Interviewer: What surface of the target does this antibody Fv cover?

Designer: A largely helical face of a phage XkdN-like protein from Enterococcaceae, along with neighbouring strands and an acidic tail. All structures and binding effects here are computed, not measured.

Interviewer: The target sequence is: MNIKSFMMEVVGDTKEVKLDRFEEPFVIEAISETENDRLKKVHTTKRRSKAGNTVKDLDTDKYGDALLARCVKTPDLQDAELQGYYKTEGSATDTLKAMLLAGEYANLTKEVLELNGFNESEDELKEEVKD

The starting binder is: VH: EVQLVESGGGLVQPGGSLRLSCVASGFTFDDYRMNWVRQAPGKGLEWLSYIRSDGSKIYYADSVKGRFTISRDNAKNSMYLQMNSLRAEDTAVYYCVRAAERYSFEFLSSDRFSWGQGTLVTVSS VL: DIVMTQSPLSLPVTPGEPASISCRSSQSLVRLSFDLLDWYLQKPGQSPQLLIYLASNHASGVPDRFSGSGSGTDFTLKISRVEAEDVGVYYCMQSVRLLTFGQGTRLEIK

Predicted starting complex, target first:
Amino acid sequence: MNIKSFMMEVVGDTKEVKLDRFEEPFVIEAISETENDRLKKVHTTKRRSKAGNTVKDLDTDKYGDALLARCVKTPDLQDAELQGYYKTEGSATDTLKAMLLAGEYANLTKEVLELNGFNESEDELKEEVKD
Amino acid sequence: EVQLVESGGGLVQPGGSLRLSCVASGFTFDDYRMNWVRQAPGKGLEWLSYIRSDGSKIYYADSVKGRFTISRDNAKNSMYLQMNSLRAEDTAVYYCVRAAERYSFEFLSSDRFSWGQGTLVTVSS
Amino acid sequence: DIVMTQSPLSLPVTPGEPASISCRSSQSLVRLSFDLLDWYLQKPGQSPQLLIYLASNHASGVPDRFSGSGSGTDFTLKISRVEAEDVGVYYCMQSVRLLTFGQGTRLEIK
Repeated sequence: MNIKSFMMEVVGDTKEVKLDRFEEPFVIEAISETENDRLKKVHTTKRRSKAGNTVKDLDTDKYGDALLARCVKTPDLQDAELQGYYKTEGSATDTLKAMLLAGEYANLTKEVLELNGFNESEDELKEEVKD
Repeated sequence: EVQLVESGGGLVQPGGSLRLSCVASGFTFDDYRMNWVRQAPGKGLEWLSYIRSDGSKIYYADSVKGRFTISRDNAKNSMYLQMNSLRAEDTAVYYCVRAAERYSFEFLSSDRFSWGQGTLVTVSS
Repeated sequence: DIVMTQSPLSLPVTPGEPASISCRSSQSLVRLSFDLLDWYLQKPGQSPQLLIYLASNHASGVPDRFSGSGSGTDFTLKISRVEAEDVGVYYCMQSVRLLTFGQGTRLEIK
């Protein structure tokens, strides 16, 4: 076994997303499992009940915003000039939300989820499973 | 407030037909996938059929394929189940179930599915 | 098709005692690091009510005595101290490929 054959740069798939208001397309990339797991954990509240149970509550809205911002490769949402223009310094998620109309944000959400494997939805798989 | 109200249940003889309706309110019906689920008296839940938000994809459980037809009229915020060739084993409470789209973060929230109150169908001589 | 298997199917419990319900799937329910497995309680005469979504998250208003755990193909719902209002039938449901339910676990006070 050659262990070096498993030593690959983690490069996710990318896709251009053209939003008509912008001259250049957005570029999104797939998220690694490690980073997605980190985003999930950061946005999950954990507590112990009086009975010692662990109770989890995922903040879906904050997780979703974080996932989108993490997956946008172009423009660079960490760019200080971009953040300054939108007055969202220190927050890639606020910058992305300030840049986009609600419909554009929804479109980008769809594209990010599809790129990251949610396009393996029942719609896609059921087309291939005939009765 | 999300509301799903089933109607059209009743008593019908074996071999007969019945049409169920599910009327939706409190959300944008066109953005959601819809399902029918039934529960025979004293038995578990059984998924029956699915229809995509635009109506372009439809699936059926083997137990009802060929006899039941799901449809939706997005202009009327309504989904339907046409049930033909009814059998005694089709006796059940029929539930309308809204499913969030997979391309929406709602699918990862507590609102991923919403259920109606059910309508009773009894198939008996 | 994804098969969901629950055990036990009947669960008589003394009030104040713990209860545990198992649910197993015929294949992994993981998508984007989430387990697409929900737990429902159906009280007598009512439609199913969501208790736990995505294996371990509480729905709004669900008491702390309920907890969900597990991942992949093996899931557990626990009630730390059963109360009279917990009577009903508990179902696990997968949503990876259409919807499939476990057979149900009838919890009763003995």

Numbering runs sequentially along each chain, and binder residues are marked VH or VL. What does VH Arg102→Pro do in CDR-H3?

Designer: It is expected to hurt. Arginine only grazes target Leu113, Phe118 and Glu120, and the proline design cannot be placed reliably. Proline may distort the loop. The starting design remains our template, the best so far.

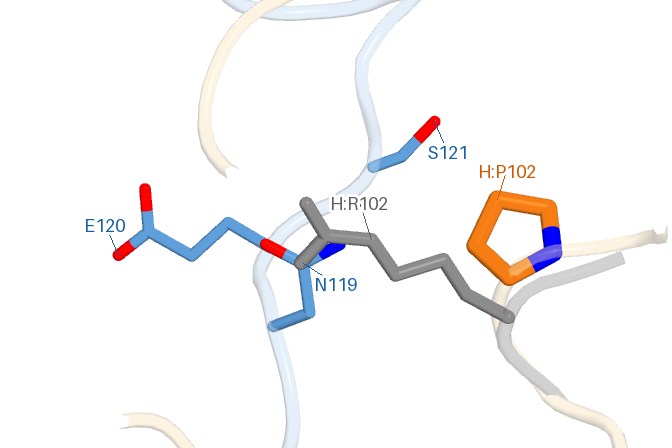
VH Arg102→Pro near target Asn119, Glu120 and Ser121, with the old side chain gray, the new one orange and target residues blue. Each close-up shows one of several predicted models, with close polar atoms joined by dashes; some don't hold up in repeat predictions, and the text doesn't count them.

Interviewer: And VL Phe34→Ala, in CDR-L1?

Designer: That design is predicted to bind far worse, so phenylalanine stays. Its ring rests against target Lys40, Leu58 and Tyr63. Alanine's placement is uncertain, but a methyl group probably cannot fill that space.

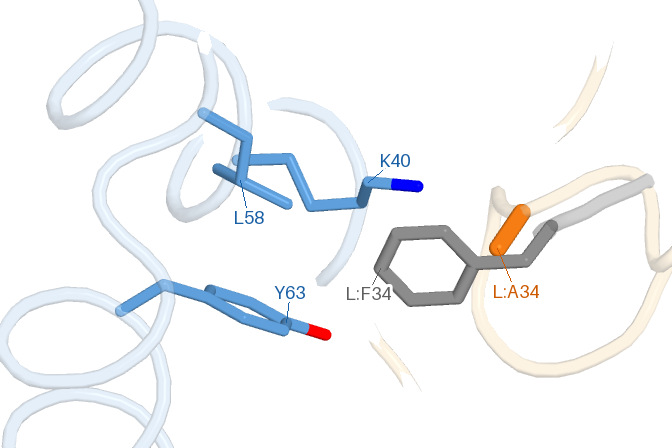
VL Phe34→Ala beside target Lys40, Leu58 and Tyr63.

Interviewer: How about VH Arg52→Asp with VL Asn57→Glu?

Designer: Predicted binding is about the same, and neither is kept. VH position 52, in CDR-H2, has no stable contact either way. In CDR-L2, asparagine only skims the target, whereas glutamate lies against target Leu58 and hydrogen-bonds to its backbone. Repulsion from target Asp57 may offset that gain.

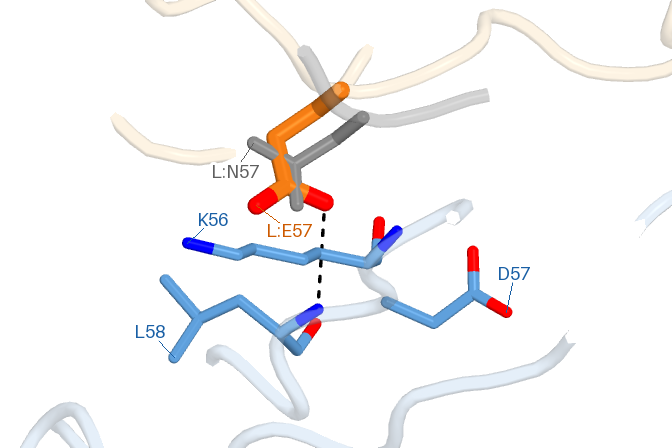
VL Asn57→Glu beside target Lys56, Asp57 and Leu58.

Interviewer: What comes of VH Arg102→Lys?

Designer: It is expected to make little difference, so the template stands. Lysine hydrogen-bonds to target Ser121, replacing arginine's glancing contacts. This position seems to accept a flexible, positive side chain more readily than proline.

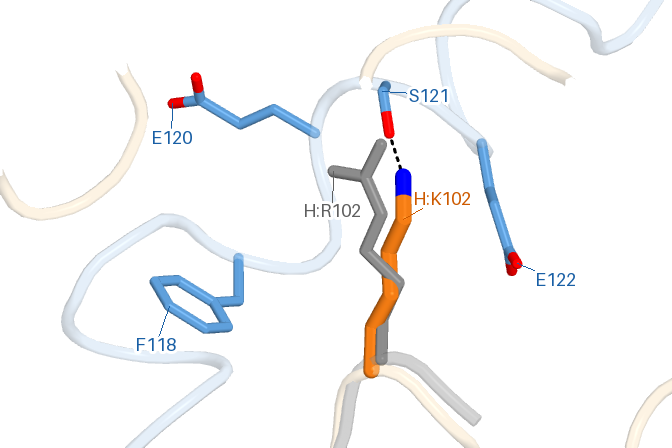
VH Arg102→Lys near target Phe118, Glu120, Ser121 and Glu122.

Interviewer: And VH Tyr59→Phe together with VL Ser33→Thr?

Designer: The pair is roughly level by the score and is not retained. In CDR-H2, phenylalanine meets target Lys126 and Val129, where tyrosine has no lasting contact. In CDR-L1, threonine trades serine's hydrogen bond to target Glu33 for an added one to Lys40, and nestles against Glu33, Asn36 and Asp37. The extra contacts bring no evident benefit.

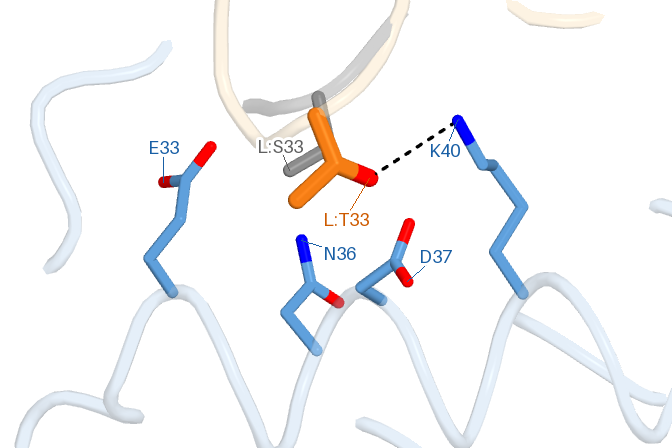
VL Ser33→Thr among target Glu33, Asn36, Asp37 and Lys40.

Interviewer: What about VH Ser109→Lys, in CDR-H3?

Designer: It is predicted to improve binding, and this design becomes the template. Lysine keeps serine's contact with target Thr60 and adds a salt bridge to Asp61, plausibly thanks to its reach and charge. Elsewhere, VH Arg52 gains a salt bridge to target Glu122.

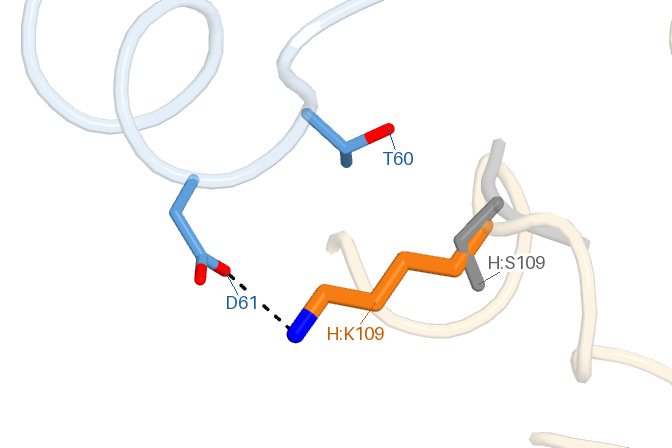
VH Ser109→Lys beside target Thr60 and Asp61.

Interviewer: And VH Lys109→Tyr at the same position?

Designer: This is expected to be a weaker binder, so lysine remains. Tyrosine still touches target Thr60 but offers Asp61 a hydrogen bond in place of the salt bridge. With both serine and tyrosine behind lysine, positive charge appears to matter.

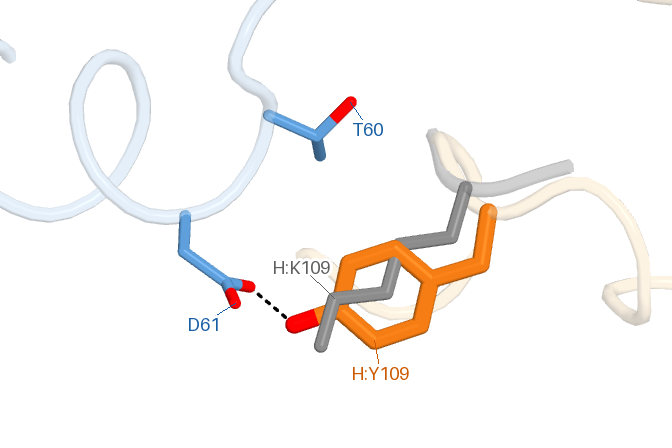
VH Lys109→Tyr beside target Thr60 and Asp61.

Interviewer: How does VH Lys57→Gln fare, in CDR-H2?

Designer: Predicted binding hardly moves, and the template is unchanged. Lysine leans on target Lys126, while glutamine finds no consistent partner, suggesting that contact contributes little.

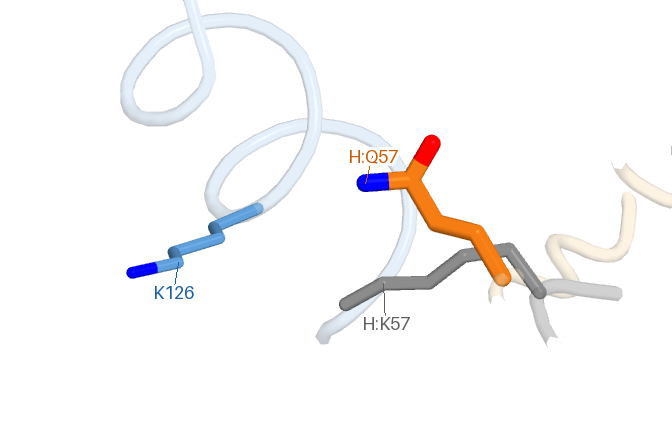
VH Lys57→Gln near target Lys126.

Interviewer: What does VH Tyr103→Thr do, in CDR-H3?

Designer: It is expected to help and enters the template. Threonine preserves the contact with target Lys110 and also meets Asn119, while neighbouring VH Arg102 settles against target Phe118. The smaller side chain may let the loop fit more closely, although VH Arg52 loses its bridge to target Glu122.

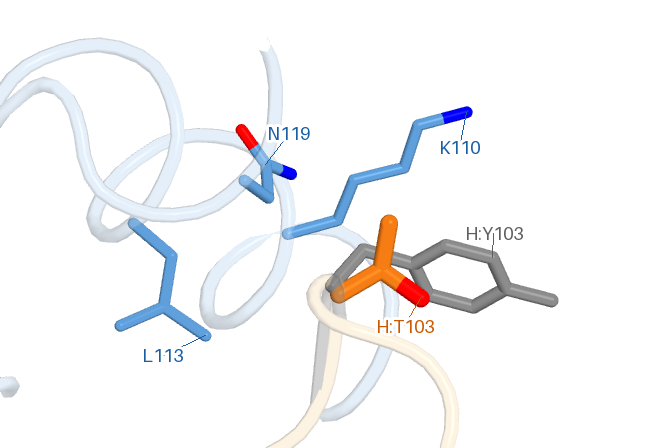
VH Tyr103→Thr near target Lys110, Leu113 and Asn119.

Interviewer: And VH Phe105→Leu, in the same loop?

Designer: That mutation is predicted to impair binding and is dropped. Phenylalanine covers target Gly64, Leu67, Leu68, Thr109 and Leu113, a mostly nonpolar patch between helices. Leucine no longer reaches Leu67 or Leu68, and VH Arg102 loses its hold on target Phe118. The ring's size and shape probably matter here.

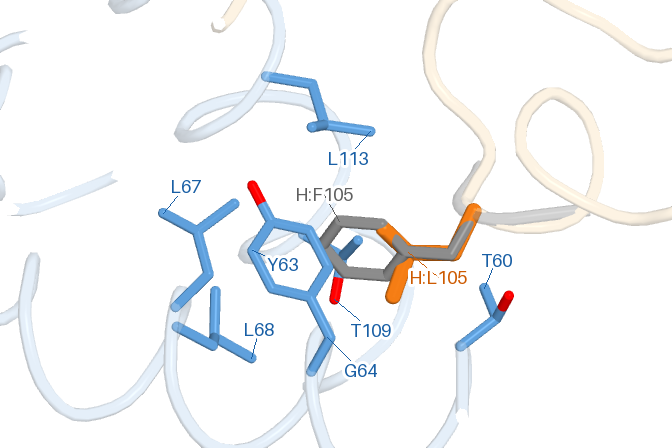
VH Phe105→Leu among target Gly64, Leu67, Leu68, Thr109 and Leu113.

Interviewer: What about VH Tyr59→Lys with VL Ser33→Asp?

Designer: This design is predicted to bind better, and both mutations join the template. At VH position 59, tyrosine by now rests on target Lys126, whereas lysine merely brushes Glu124, Lys126 and Glu127. The VL aspartate gives up serine's hydrogen bonds to target Glu33 and Asn36 and forms a salt bridge with Lys40, though it sits near the like charges of Glu33 and Asp37. This comparison cannot divide the credit.

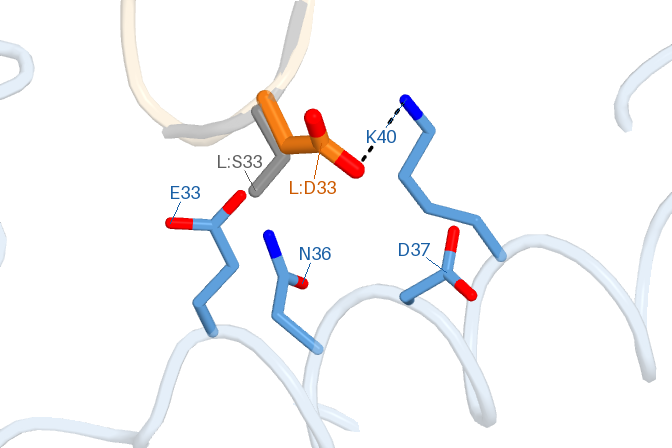
VL Ser33→Asp among target Glu33, Asn36, Asp37 and Lys40.

Interviewer: And VL Asp33→Tyr with VL Arg97→Tyr?

Designer: The pair is inferior by the score, so neither is kept. VL Tyr33 lies along target Ser32, Glu33 and Asn36 but forfeits the salt bridge to Lys40. In CDR-L3, arginine touches target Asp123, and tyrosine extends that to Glu124 and Glu127 while removing a positive charge beside these acids. Lost attraction may outweigh added packing, but either mutation could be responsible.

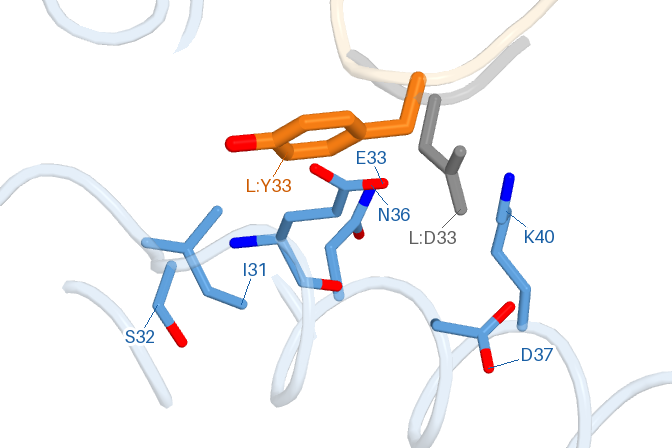
VL Asp33→Tyr near target Ser32, Glu33, Asn36 and Lys40.

Interviewer: What happens with VH Lys59→Tyr alone?

Designer: The reversion is expected to hurt, so lysine stays. Tyrosine presses against target Leu125, Lys126 and Glu127, far more contact than lysine makes, so packing does not explain the result. Lysine may benefit from longer-range attraction to the acidic tail, which neither tyrosine nor phenylalanine offers. This supports VH Lys59 in its own right, leaving the contribution of VL Asp33 unsettled.

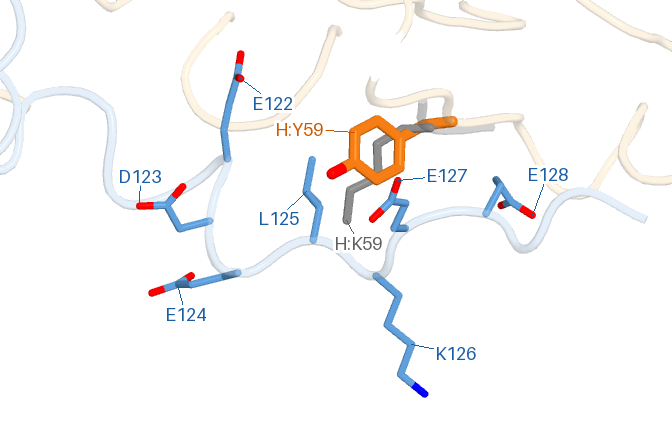
VH Lys59→Tyr beside the target stretch from Glu122 to Glu128.

Interviewer: How about VH Phe105→Leu with VH Glu106→Leu?

Designer: That design is predicted to bind worse, and the template holds. VH Leu105 again misses target Leu67 and Leu68. Its CDR-H3 neighbour makes no persistent target contact as glutamate or leucine, and changing it does not rescue the design.

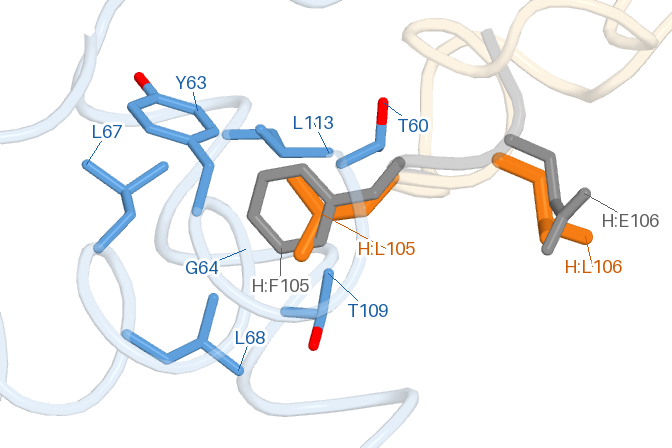
VH Phe105→Leu and VH Glu106→Leu with target Gly64, Leu67, Leu68, Thr109 and Leu113.

Interviewer: Which design is best overall?

Designer: The one carrying VH Tyr59→Lys, VH Tyr103→Thr, VH Ser109→Lys and VL Ser33→Asp. It is expected to be a far stronger binder than the start, and its interface is modelled with confidence.

Its sequence is: VH: EVQLVESGGGLVQPGGSLRLSCVASGFTFDDYRMNWVRQAPGKGLEWLSYIRSDGSKIKYADSVKGRFTISRDNAKNSMYLQMNSLRAEDTAVYYCVRAAERTSFEFLKSDRFSWGQGTLVTVSS VL: DIVMTQSPLSLPVTPGEPASISCRSSQSLVRLDFDLLDWYLQKPGQSPQLLIYLASNHASGVPDRFSGSGSGTDFTLKISRVEAEDVGVYYCMQSVRLLTFGQGTRLEIK

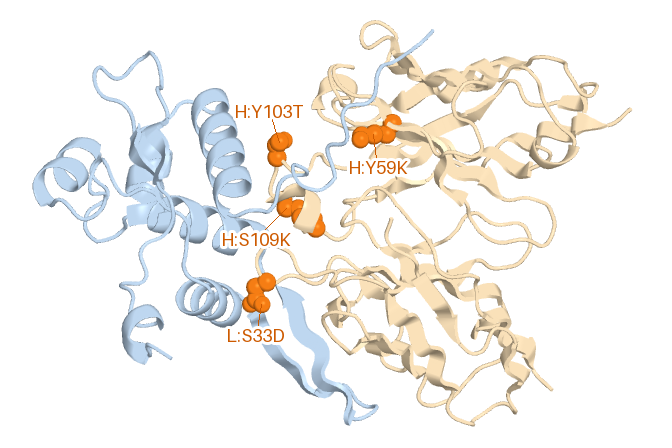
The whole final complex, with the target pale blue, the binder pale orange and side chains that differ from the start as orange spheres.

Interviewer: So what does this target want from a binder?

Designer: The predictions favor aromatic anchors: VH Phe105 reaching target Leu67 and Leu68, and VL Phe34 against target Lys40, Leu58 and Tyr63. CDR-H3 and CDR-L1 also gather around target Phe118, and compact threonine is preferred to tyrosine at VH position 103.

Around that core they favor complementary charge: VH Lys109 at target Asp61, VH Lys59 near the acidic tail and, less certainly, VL Asp33 at target Lys40. They argue against shrinking the anchors, placing proline at VH position 102, or exchanging those charges for tyrosine simply to touch more surface.